# Side-chain swaps in a nanobody against a Caenispirillum protein

The target was a DUF3887 domain-containing protein from Caenispirillum.

Target sequence: MPAVLHRLRAVLVLVPLMFTAATGPAAGQVIDSPESWTEGTFNELRAGRYDGFETRLREALEADPRQLTDMVARLRQWAGTDQVIYVDLLLNQNYGSSLLRRVYQVHYGGRRFMFFLTQFARGSDGWLLMDFKASTSPGDFLGP

Starting nanobody, numbered sequentially: EVQLVESGGGLVQAGGSLRLSCVASGIKLDHSALAWYRQPPGNERDWVATIGRRSTYYADSVKGRFTVSRDNAKNTLYLQMNSLEPEDTATYYCWDSNYYIWGQGTLVTVSS

All structures and changes in binding came from prediction, not from experiment.

## N98->Q

In the binder's CDR3, N98 hydrogen-bonded to target K133 through both backbone and side chain. With glutamine there, the mutant was a better predicted binder and became the baseline. Only the backbone bond remained, so the contacts did not explain the gain.

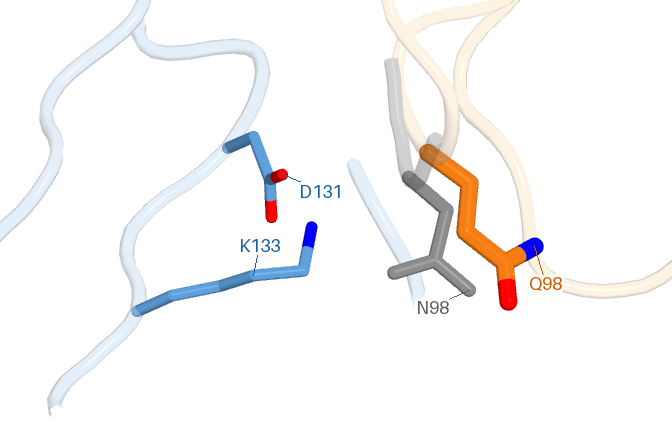
N98->Q near target D131 and K133, with the old side chain gray, the new one orange and target residues blue. Here and below, any dashes link polar atoms that lie close in one sampled model; a bond that most other predictions lack is treated as absent in the text.

## T50->I, S97->P and Y100->F

Binder T50 in CDR2 lay against target L128 and M130. In CDR3, S97 bonded to the backbone of target M130, and Y100 touched target R101 and Q119. The triple mutant outperformed the baseline in silico and replaced it.

I50 kept the same hydrophobic neighbours, which plausibly suited it better than threonine. P97 met target M130 and D131 and made a backbone bond to Q119, while F100 retained target R101. No single swap could be credited.

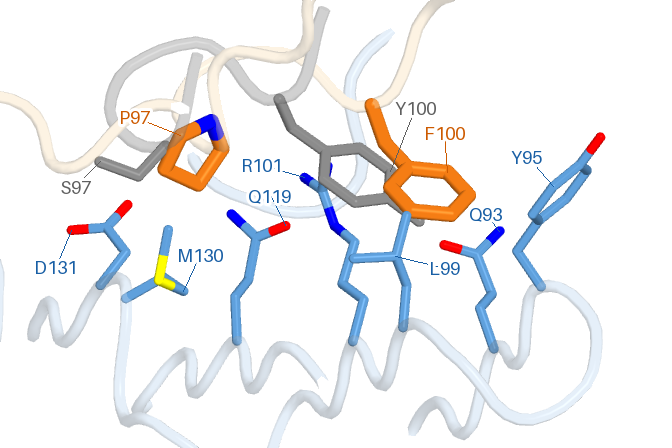
Y100->F and S97->P with target R101, Q119, M130 and D131.

## S55->V, Y57->W and F100->L

Binder S55 grazed target A27 and G28, its CDR2 neighbour Y57 bonded to target G28 and E62, and F100 leaned on target R101. The modelled interaction got much weaker. The nanobody adopted a different pose, with V55 and W57 against target F113, perhaps because the tyrosine's bonds had helped position CDR2.

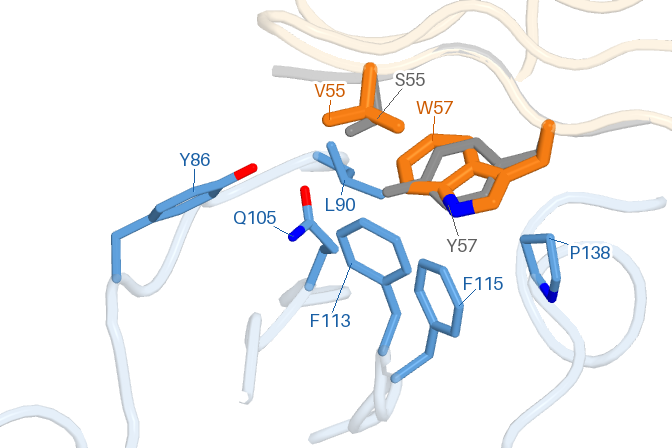
Y57->W and S55->V near target Q105, F113 and F115, with the old binder overlaid on the new pose.

## R53->N, R54->N and W95->Y

Between them, the two CDR2 arginines bonded to the target backbone at R58, E59 and L61 through A63. W95 in CDR3 covered target L99 and M130. This mutant was a far poorer predicted binder and could not be placed reliably. Asparagine probably lacked the reach for that network, though the swaps' effects were inseparable.

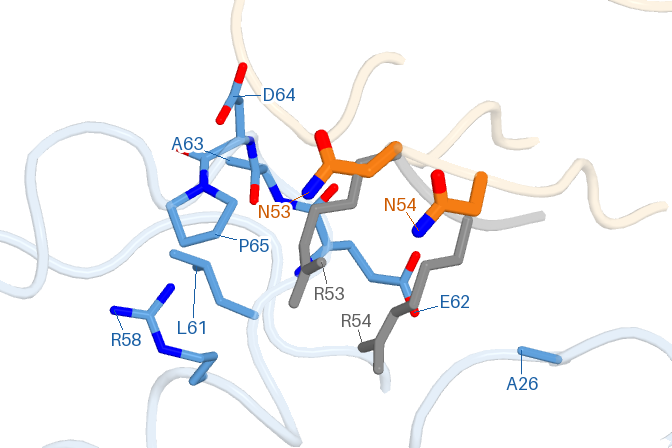
R53->N and R54->N overlaid on the earlier pose, near target R58, L61 and E62.

## A33->R

A33 in the binder's CDR1 sat against target E62 and M130. The arginine mutant underperformed badly in silico, and its binding position was uncertain. Despite the nearby negative charge, there was probably no room for so long a side chain.

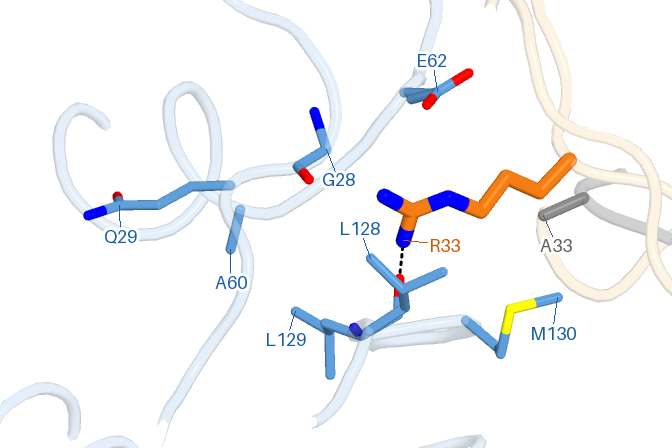
A33->R with target E62, L128 and M130.

## H31->Y, L34->R and Y58->H

H31 in CDR1 hydrogen-bonded to target D64 and R66, while binder L34 and Y58 only brushed target M130 and S124, respectively. Together, the swaps were expected to give a much weaker binder.

Y31 kept the packing and backbone bond but lost the side-chain bonds. R34 found no stable partner, and H58 gained a backbone bond to target S124. The lost bonds may have mattered, as may a charge at position 34, which usually faces the nanobody's core.

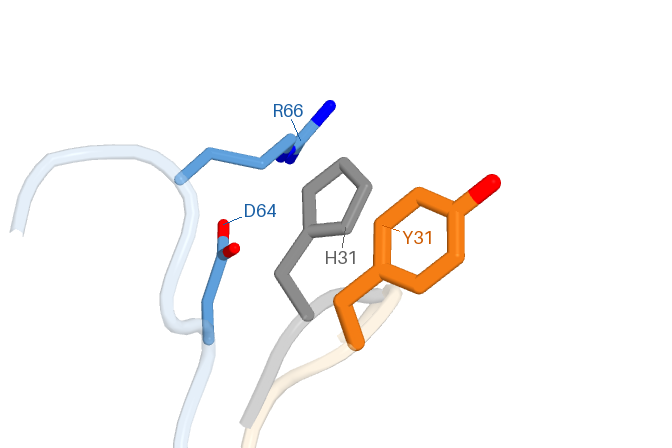
H31->Y beside target D64 and R66, with the old binder overlaid on the new pose.

## Y57->F

Binder Y57 rested on target E62 and L128 and bonded to E62 and the G28 backbone. Removing just its hydroxyl made the modelled interaction far weaker, leaving no dependable pose. Since the ring was retained, the hydroxyl's bonds were the likely missing ingredient.

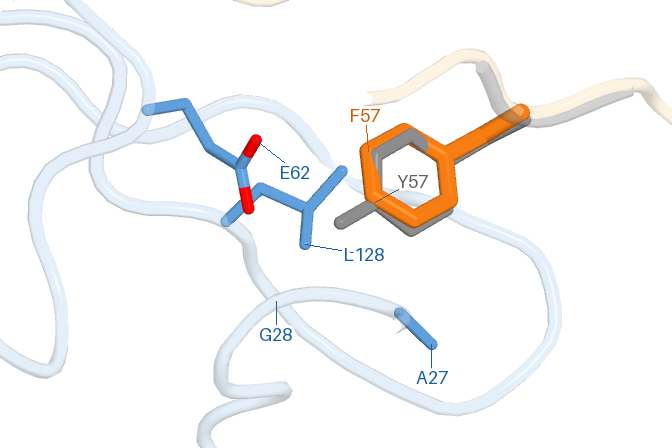
Y57->F overlaid on the earlier pose, near target G28, E62 and L128.

## H31->L, A33->V and P97->Y

Binder H31 engaged target D64 and R66, A33 touched target E62 and M130, and P97 met target Q119, M130 and D131. A much poorer predicted binder resulted, with no clear placement. Leucine could not supply histidine's side-chain bonds, and the other two swaps may have crowded target M130.

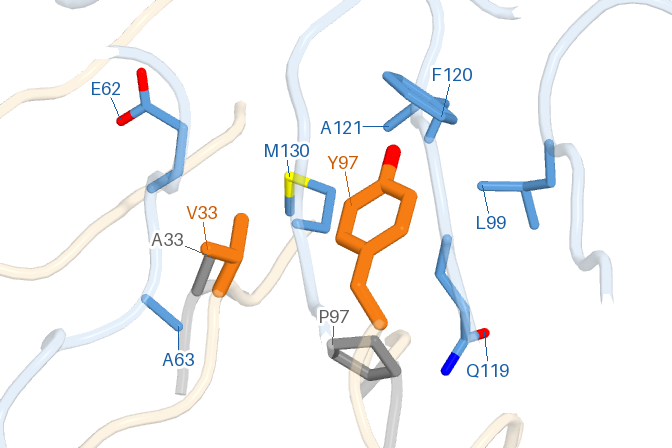
P97->Y and A33->V overlaid on the earlier pose, near target E62, Q119 and M130.

## R54->K

Binder R54 donated hydrogen bonds to the backbone of target E59 and L61. Lysine preserved the charge but underperformed in silico. It merely skimmed target P25 and A26, suggesting that the site needed arginine's branched array of donors as well as any charge.

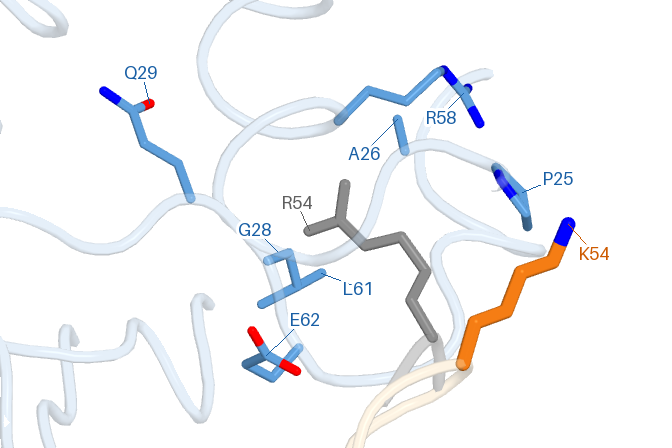
R54->K with target P25, A26, L61 and E62.

## A33->I, I50->V and R54->L

Binder A33 and I50 both contacted target M130, while R54 held the backbone of target E59 and L61. The mutant was expected to bind far more weakly, and its pose was unresolved. Crowding at position 33 and the loss of arginine's bonds were both plausible causes; valine's contribution was unknown.

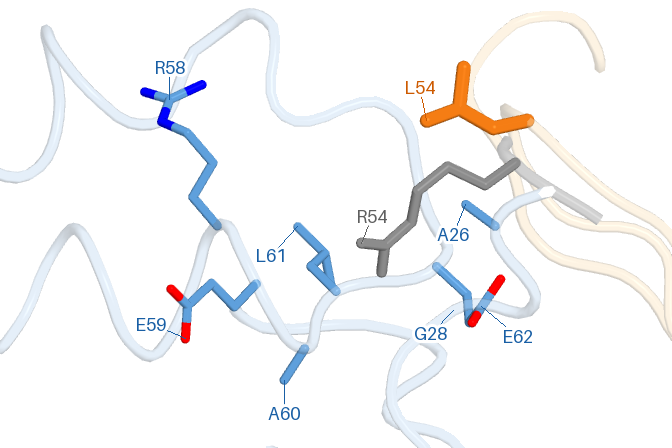
R54->L overlaid on the earlier pose, near target E59, L61 and E62.

## F100->D

The ring of binder F100 lay against target R101. Aspartate made the modelled interaction stronger, and this mutant became the baseline. D100 formed a salt bridge with R101, which apparently suited that positive partner better than ring packing did. Binder Q98 also regained its backbone bond to target K133, and framework W47 picked up target S98.

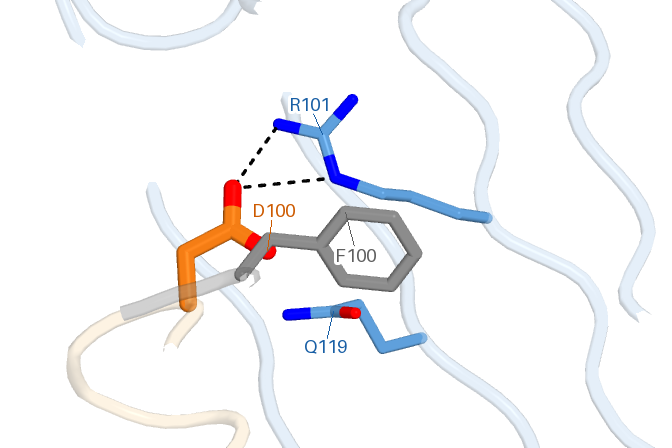
F100->D beside target R101 and Q119, with the old binder overlaid on the new pose.

## H31->K, S32->N and P97->A

Binder H31 bonded to target D64 and R66, S32 lightly touched target A63, and the P97 backbone bonded to target Q119. The mutant was a poorer predicted binder. K31 lost the side-chain bonds, N32 only grazed target R66, and A97 lost the bond to Q119. Either loss could have outweighed binder Q98's new contacts with target A63 and M130.

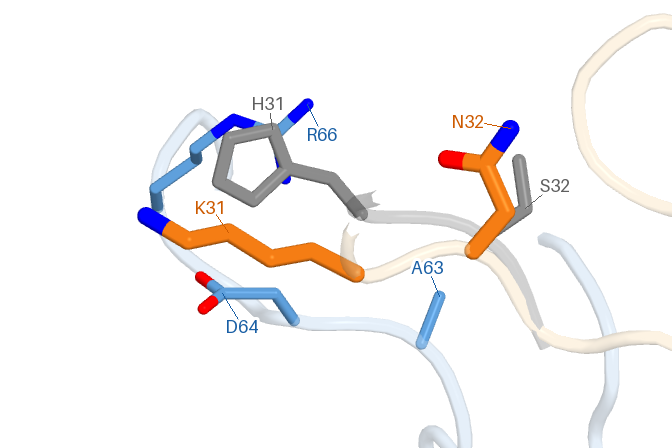
H31->K and S32->N with target A63, D64 and R66.

## G52->H

G52 in the binder's CDR2 made only glancing contact with target E62. With histidine, the modelled interaction got far weaker, and no trustworthy pose emerged. Adding a side chain may have caused a clash or distorted the loop carrying R53 and R54.

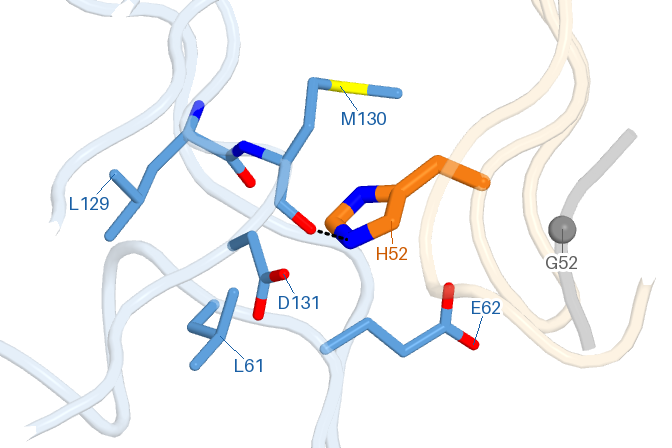
G52->H with target L61, E62 and M130.

## R54->Y

In this baseline, binder R54 bonded to the backbone of target E59, A60 and L61 and formed a salt bridge with E62. The tyrosine mutant underperformed by a wide margin in silico. Its ring settled on target P25, A26 and A27, and neighbouring R53 lost its hold on target A63. Packing seemed a poor substitute for the polar network.

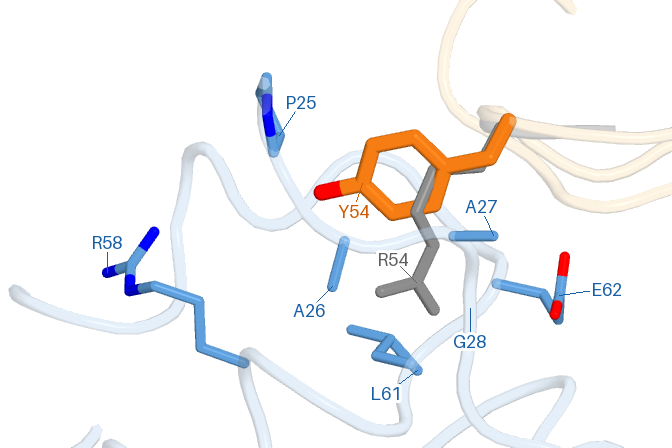
R54->Y with target P25, A26, A27 and E62.

## W95->H

Binder W95 spanned target L99, Q119 and M130. Histidine gave a much poorer predicted binder. It reached only L99, and framework Y37 lost its bond to the backbone of target S98. The smaller, more polar ring probably left this largely hydrophobic patch poorly covered.

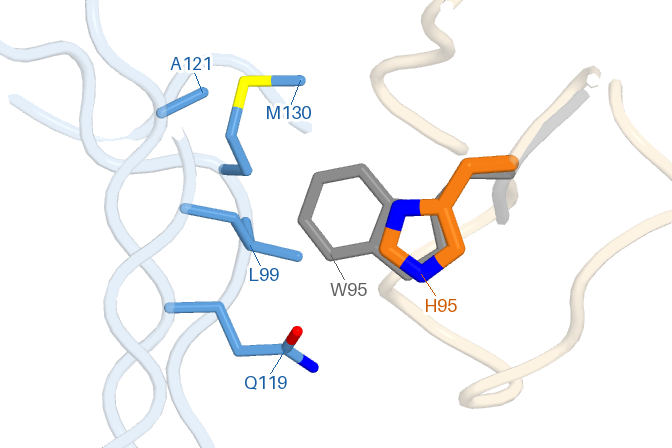
W95->H with target L99, Q119 and M130.

## A35->V

Binder A35 was just within reach of target M130. Valine there was expected to make a far weaker binder, and the complex could not be modelled with confidence. A branched side chain may have been too bulky, although so faint a contact offered little explanation.

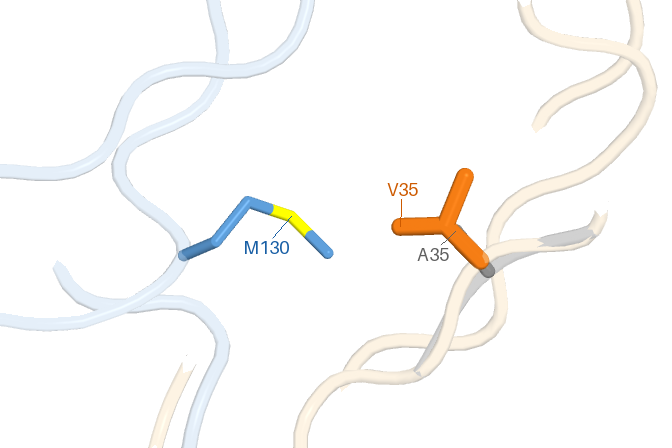
A35->V overlaid on the earlier pose, near target M130.

## A33->T, L34->Q and R53->N

Binder A33 nestled against target E62, A63 and M130, and L34 grazed M130. Binder R53 bonded to the target backbone at R58, L61, E62 and A63. In silico, the mutant underperformed severely and had no settled pose. Added bulk, a disturbed core or arginine's lost reach could each have contributed.

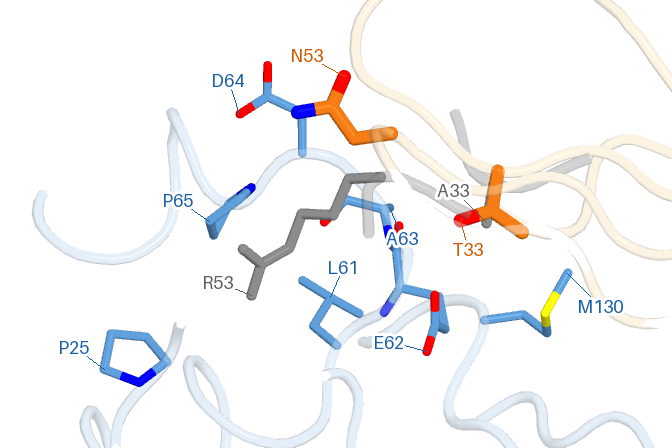
R53->N and A33->T overlaid on the earlier pose, near target E62, A63 and M130.

## The final design and what the predictions favored

The best design carried N98->Q, T50->I, S97->P and Y100->D, the last by way of phenylalanine. It was a far better predicted binder than the starting nanobody, with a confidently modelled interface.

Final sequence: EVQLVESGGGLVQAGGSLRLSCVASGIKLDHSALAWYRQPPGNERDWVAIIGRRSTYYADSVKGRFTVSRDNAKNTLYLQMNSLEPEDTATYYCWDPQYDIWGQGTLVTVSS

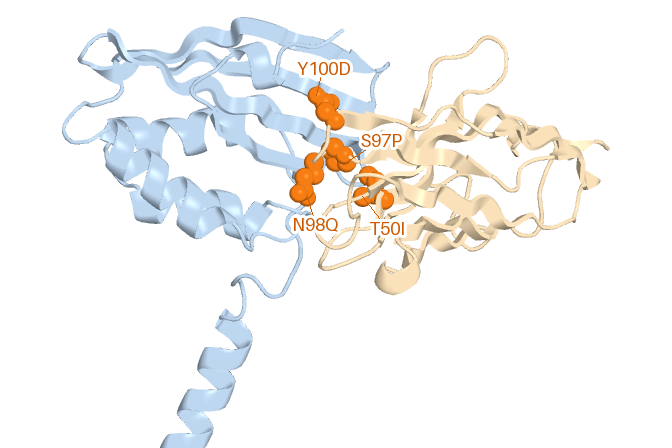
The whole final complex, with the target pale blue, the binder pale orange and side chains that differ from the start as orange spheres.

Along the target stretch from R58 to R66, the predictions favored hydrogen-bonding side chains on the binder: H31, R53, R54 and Y57. Single swaps supported arginine at 54 and the hydroxyl at 57. The case for H31 and R53 rested on their contacts and on combined swaps.

Over target L99, L128 and M130, they favored hydrophobic cover, with a large ring at binder position 95. I50 and P97 belonged to a successful combination but were never tested alone. At the edges, the models preferred binder D100 facing target R101 and binder Q98 beside target K133.

The predictions argued against enlarging the binder's small A33, A35 and G52, shrinking W95, or giving up the hydrogen bonds of CDR2, even through swaps as conservative as R54->K or Y57->F.